The target was a bacterial chorismate mutase.

Target sequence: MVRGIRGAIDTPENTEKAILDSSEKLLRKMLELNQIETEAIAAIFFSLTPDLNATFPAKAARRMGLINVPLLHMQEIAVPEMMQRVIRILILANLNSDQRDIRHVYLENARQLRPDIAWEEEK

Starting minibinder sequence: SEDERARARLERRFNAIVQAMEANGYKVYVEPDFFDHFKNAQALRDFLEAWRRALVEAGYIDESAAQ

This is the structural model for those sequences.
């Protein structure tokens, strides 16, 4: 069955390097914590807050070697008090069992978005 | 074929979901070969069901969109 894994991270600046490094960090963590093999990925959906426009975060997935995975990306709308420089990822993956709880991943300052469900450990 | 007709209906549903997000102000970018990654209509249907649910949970579209 297809399940959604959510994650967010903020990035230090609006540059291609920062966007791609942050996107890869988040995506790698989401895949590792949920033990998702690349063949199980149905699609990956990225979004950026409007202040991030230096590149497409989907390029981070290609940089990681995810060349056969369908990718989508979206620009968030501007909201007056929204957190700045946020990258969000939604992974849709085929999981064969309900034995594992889905681990949503919120990193850096984005942990404030979902403190109730975020995994954040650097231990 | 039946698979082709089913896929065409599902691609229209995908586009309706994108349109619902765009109506809420989001700009959505879809790779040209996006649908080529799905083996058959059932795979695309399973993806769409999960995607729509996740988008509703995330607040990008409302519950009634693109059913």
């Amino acid at each position: 069955m297809v399940r959604g894994i959510r994650g967010a991270i903020d990035t230090p600046e609006n540059t291609e390097k920062a966007i791609l490094d942050s996107s890869e960090k988040l995506l790698r963590k989401m895949l590792e914590l949920n033990q998702i093999e690349t063949e199980a990925i149905a699609a990956i959906f990225f979004s950026l807050t409007p202040d991030l426009n230096a590149t497409f975060p989907a390029k981070a997935a290609r940089r990681m070697g995810l060349i056969n995975v369908p990718l989508l990306h979206m620009q968030e709308i501007a909201v007056p008090e929204m957190m700045q420089r946020v990258i969000r990822i939604l992974i849709l993956a085929n999981l064969n069992s309900d034995q594992r709880d889905i681990r949503h991943v919120y990193l850096e300052n984005a942990r404030q978005l979902r403190p109730d469900i975020a995994w954040e450990e650097e231990k | 074929s039946e698979d082709e007709r089913a896929r065409a209906r599902l691609e229209r549903r995908f586009n309706a979901i994108v349109q619902a997000m765009e109506a809420n102000g989001y700009k959505v970018y879809v790779e040209p070969d996006f649908f080529d990654h799905f083996k058959n209509a059932q795979a695309l249907r399973d993806f769409l069901e999960a995607w729509r649910r996740a988008l509703v949970e995330a607040g990008y579209i409302d519950e009634s969109a693109a059913q």

All structures and binding effects described here were computed, and none was measured.

The first mutant, Y29W, was predicted to be strongly beneficial and became the parent. On the binder's strand, Tyr29 had lain against target His73 and shared a backbone hydrogen bond with it. Tryptophan kept these interactions and also reached target Phe56, Met74 and Gln75, suggesting that its larger ring buried more surface beside the paired strands.

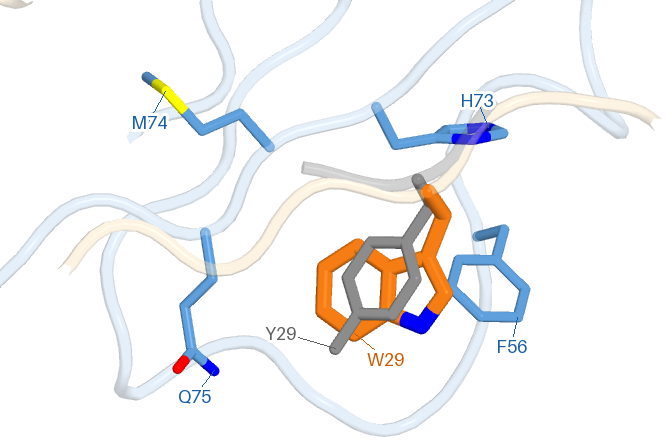
Y29W with target Phe56, His73, Met74 and Gln75, showing the old side chain in gray, the new one in orange and target residues in blue. Each close-up shows one of several predicted models, with close polar atoms joined by dashes; the description keeps to bonds found in a majority of the models.

F14L, in the binder's first helix, was predicted to be strongly deleterious. Phe14 had touched target Leu72, and the mutant could not be placed reliably on the target. Leucine may have been too small to fill the same space.

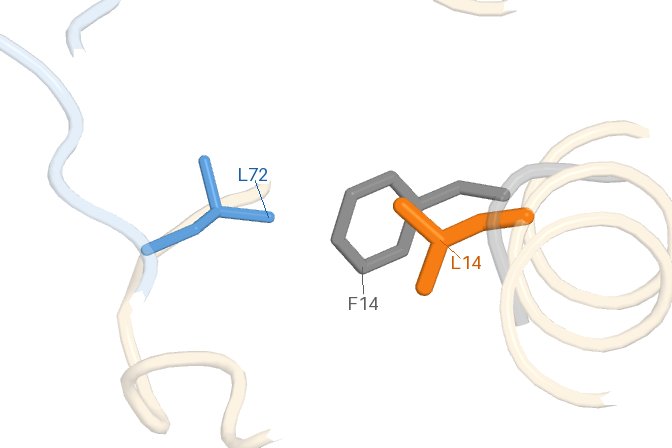
F14L beside target Leu72.

A large deleterious effect was predicted for W29V. Valine preserved the backbone hydrogen bond to target His73 but lost the ring's packing against Phe56, His73, Met74 and Gln75. Although valine suits a strand, backbone pairing alone appeared insufficient here.

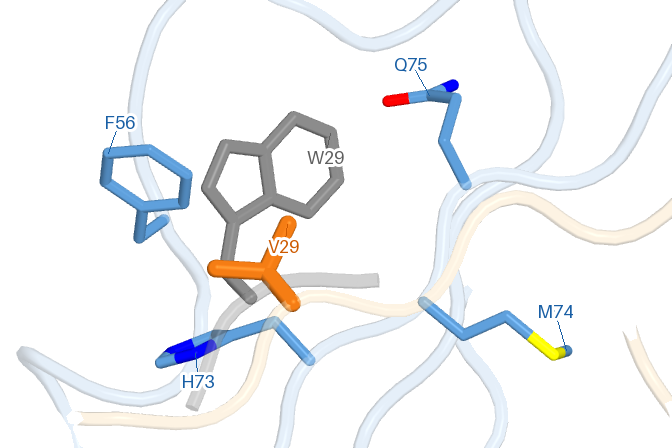
W29V with target Phe56, His73, Met74 and Gln75.

In the binder's second helix, A50I was predicted to be highly deleterious. Isoleucine retained alanine's contact with target Val2 and added Leu92, while binder Ala54 lost touch with target Leu90. The extra bulk may have shifted the helix away from the target's sheet.

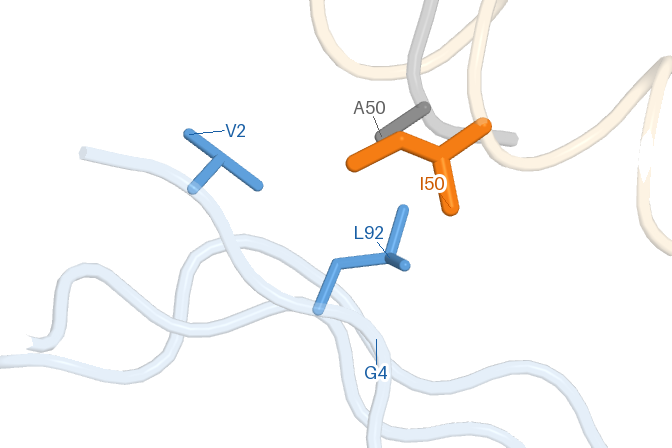
A50I near target Val2, Gly4 and Leu92.

The loop substitution H37Q was predicted to be strongly deleterious. Binder His37 had rested against target Asn68, Val69 and Pro70 and hydrogen-bonded to the Asn68 backbone. The mutant's binding geometry was uncertain, so its contacts could not show why glutamine fared so poorly.

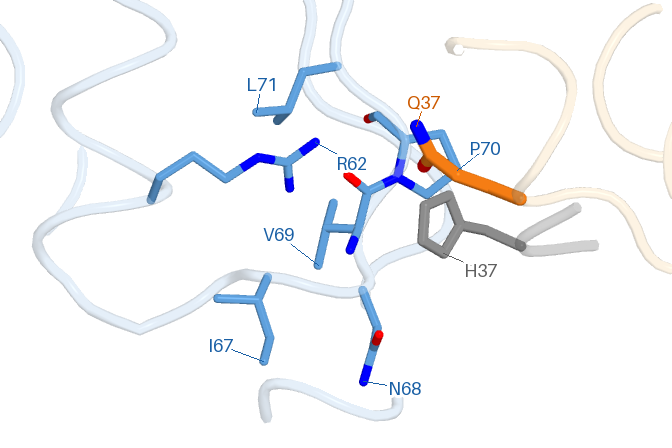
H37Q with target Arg62 and the segment from Ile67 to Leu71.

For W29R, the prediction was strongly deleterious. Arginine still contacted target Phe56 and His73 and maintained the backbone pairing, but no longer reached Met74 or Gln75. A flexible, charged side chain was apparently a poor replacement for the broad indole ring.

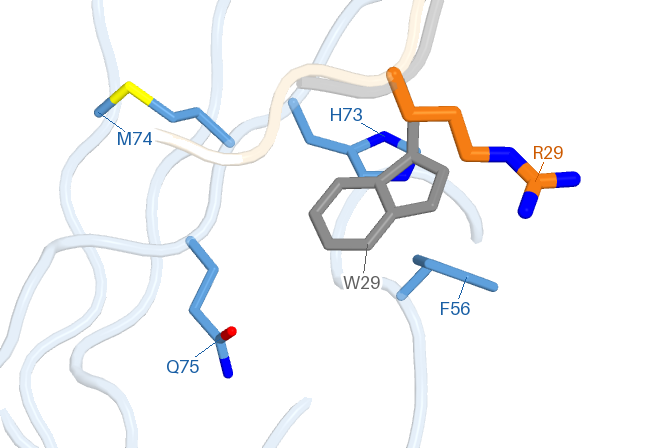
W29R with target Phe56, His73, Met74 and Gln75.

W29N was predicted to be highly deleterious. Of tryptophan's interactions, asparagine kept only the backbone hydrogen bond to target His73, and nearby binder Tyr26 and Lys27 lost packing against target Ile77 and Gln75, respectively. The short polar side chain probably left this patch uncovered.

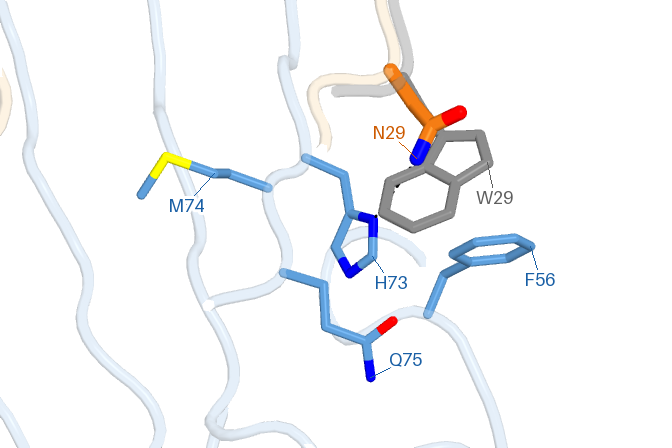
W29N with target Phe56, His73, Met74 and Gln75.

Together, F34L and A54M were predicted to be strongly deleterious. In the binder's loop, Phe34 had contacted target Ala43, Pro70, Leu71 and Leu72, whereas leucine reached only Pro70. Binder Met54 touched target Leu90, as alanine had. Lost aromatic packing was a plausible cause, but neither substitution was tested alone.

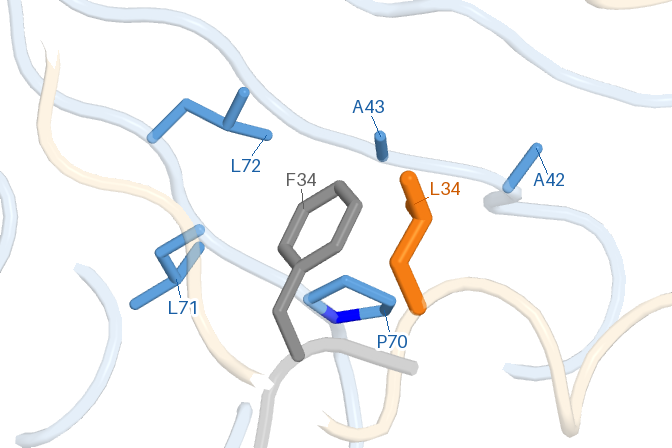
F34L among target Ala42, Ala43, Pro70, Leu71 and Leu72.

Y26H, in the loop before the binder's strand, was predicted to be neutral and was not carried forward. Histidine preserved tyrosine's contacts with target Met74, Glu76 and Ile77 and added a hydrogen bond to the Ile77 backbone. Either ring seemed adequate, and the new bond brought no evident gain.

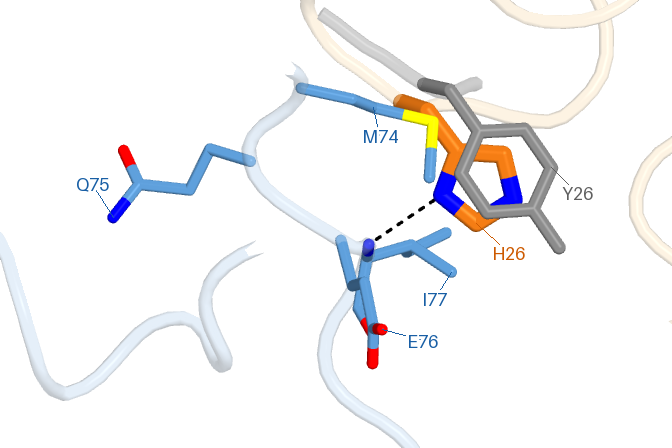
Y26H beside target Met74, Gln75, Glu76 and Ile77.

The mutant combining V28A and E31T was predicted to be strongly deleterious. In the parent, Val28 had touched target Met74, while Glu31 had lain against target Leu71 and formed a salt bridge with Arg62. No reliable complex emerged for the mutant. Loss of nonpolar bulk, of charge or of both could have been responsible.

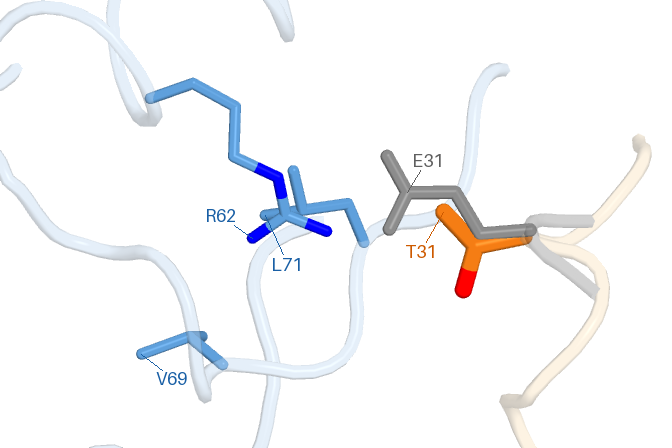
E31T near target Arg62, Val69 and Leu71.

Near the binder's C-terminus, Y60M was predicted to have a large deleterious effect. Tyrosine had contacted target Phe45, Met74 and Glu76 and hydrogen-bonded to Glu76, whereas methionine retained only Met74. This site appeared to suit a ring with a polar tip, able to engage nonpolar and acidic neighbors at once.

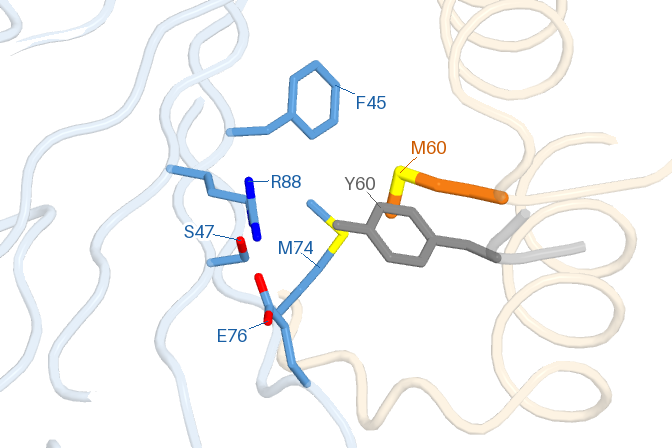
Y60M with target Phe45, Ser47, Met74, Glu76 and Arg88.

A58E was predicted to be beneficial and joined Y29W in the parent. Ala58, in the binder's second helix, had made no consistent contact with the target. Glutamate formed salt bridges with target Arg6 and Arg114, so the gain probably came from matching this basic patch with a negative charge.

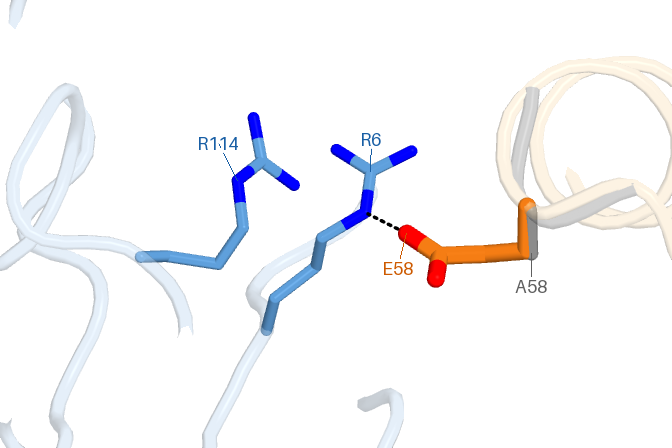
A58E with target Arg6 and Arg114.

On this parent, A50Y was predicted to be strongly deleterious. Tyrosine kept the contact with target Val2, added Arg3, Gly4 and Leu92, and hydrogen-bonded to the Gly4 backbone. As with isoleucine, however, binder Ala54 lost its contact with target Leu90. Close seating of the helix seemed to matter more than added local contacts.

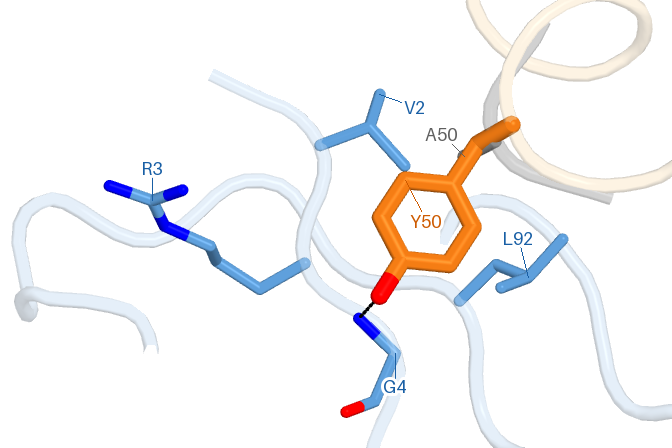
A50Y near target Val2, Arg3, Gly4 and Leu92.

W51F and A54E, made together in the second helix, were predicted to be beneficial, and both entered the parent. Phenylalanine maintained tryptophan's contacts with target Phe45, Leu72 and Leu92. Glutamate kept alanine's contact with target Leu90, reached Gly4, and engaged Arg6 through a salt bridge and a backbone hydrogen bond. Elsewhere, binder Glu57 lost its salt bridge to target Arg6, and binder Asp33 gained one to target Arg62. The rearranged charge pairs may have helped, but the contributions of the two substitutions could not be separated.

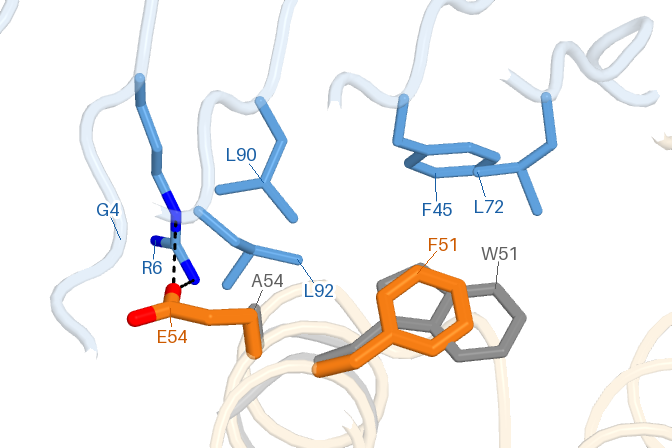
W51F and A54E with target Gly4, Arg6, Phe45, Leu72, Leu90 and Leu92.

A deleterious effect was predicted for F47V, in the same helix. Phenylalanine had covered target Ala42, Ala43 and Leu92, but valine touched only Ala42, and binder Phe34 lost contact with target Ala43 and Leu72. The ring probably both filled this nonpolar patch and helped position Phe34.

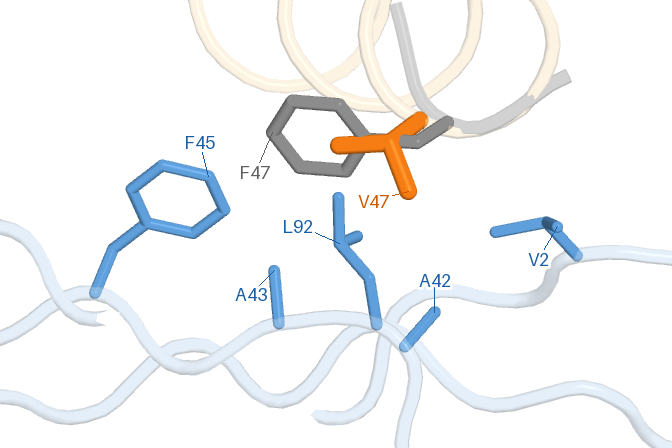
F47V among target Val2, Ala42, Ala43, Phe45 and Leu92.

E57Y was predicted to be neutral, leaving the parent unchanged. Like glutamate, tyrosine lay against target Arg6 from the second helix. It added a hydrogen bond to target Arg114, while binder Glu58 lost its salt bridge to that residue, so the gain and loss may have offset each other.

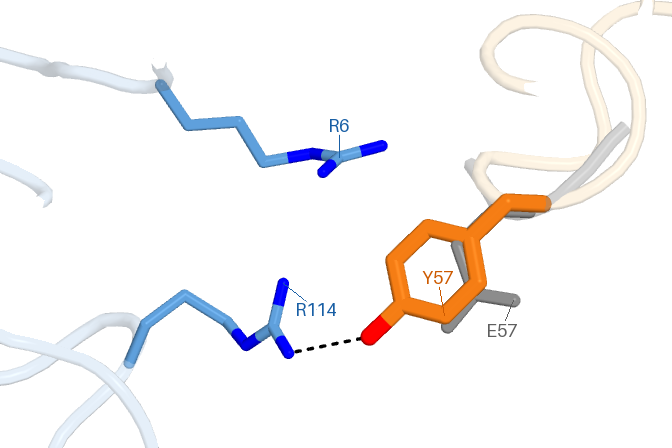
E57Y with target Arg6 and Arg114.

The combination of H37G and E54Y was predicted to be neutral and was not retained. Glycine only grazed target Asn68 and Pro70, giving up most of histidine's packing against that loop. Binder Tyr54 lay against target Arg6, Phe45 and Leu90 without glutamate's polar bonds, and binder Glu57 regained its salt bridge to Arg6. The substitutions may have compensated for each other, or each may have mattered little.

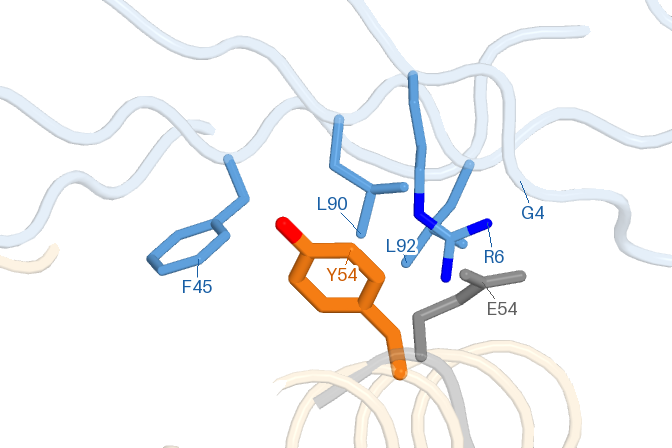
E54Y with target Gly4, Arg6, Phe45, Leu90 and Leu92.

The best design carried Y29W, W51F, A54E and A58E. Relative to the starting sequence, this set was predicted to be strongly beneficial, and the interface was modelled with confidence.

Final sequence: SEDERARARLERRFNAIVQAMEANGYKVWVEPDFFDHFKNAQALRDFLEAFRRELVEEGYIDESAAQ

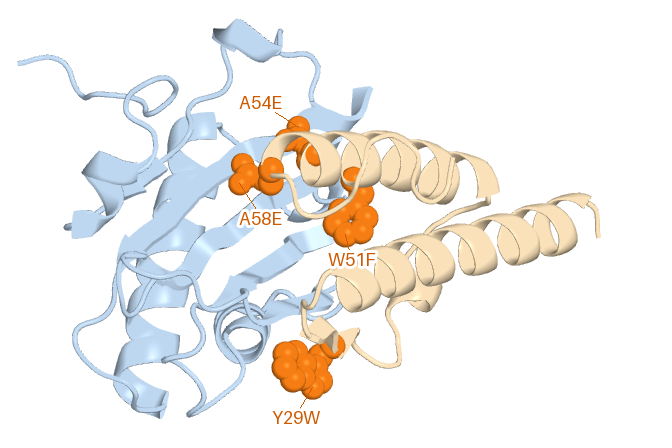
The final complex, with the target in pale blue, the binder in pale orange and the side chains that differ from the start as orange spheres.

Overall, the predictions favored a binder that paired its backbone with target Leu71, His73 and Gln75 and placed tryptophan at position 29, over target Phe56 and His73 to Gln75. Tyrosine, valine, arginine and asparagine all fared much worse there. They also favored aromatic residues at binder positions 14, 47 and probably 34 and 51, against the nonpolar surface around target Ala43, Phe45, Leu72 and Leu92. Tyrosine was preferred at binder position 60, beside target Glu76. Target Arg6 and Arg114 were best matched by glutamate at binder position 58 and possibly 54, while binder positions 26 and 57 tolerated histidine and tyrosine, respectively.

The changes predicted to weaken binding included bulky residues in place of binder Ala50, aliphatic replacements for Phe14, Phe47 or Tyr60, and the pairs F34L with A54M and V28A with E31T. Glutamine at binder position 37 was also disfavored, although glycine was tolerated alongside E54Y in a later parent.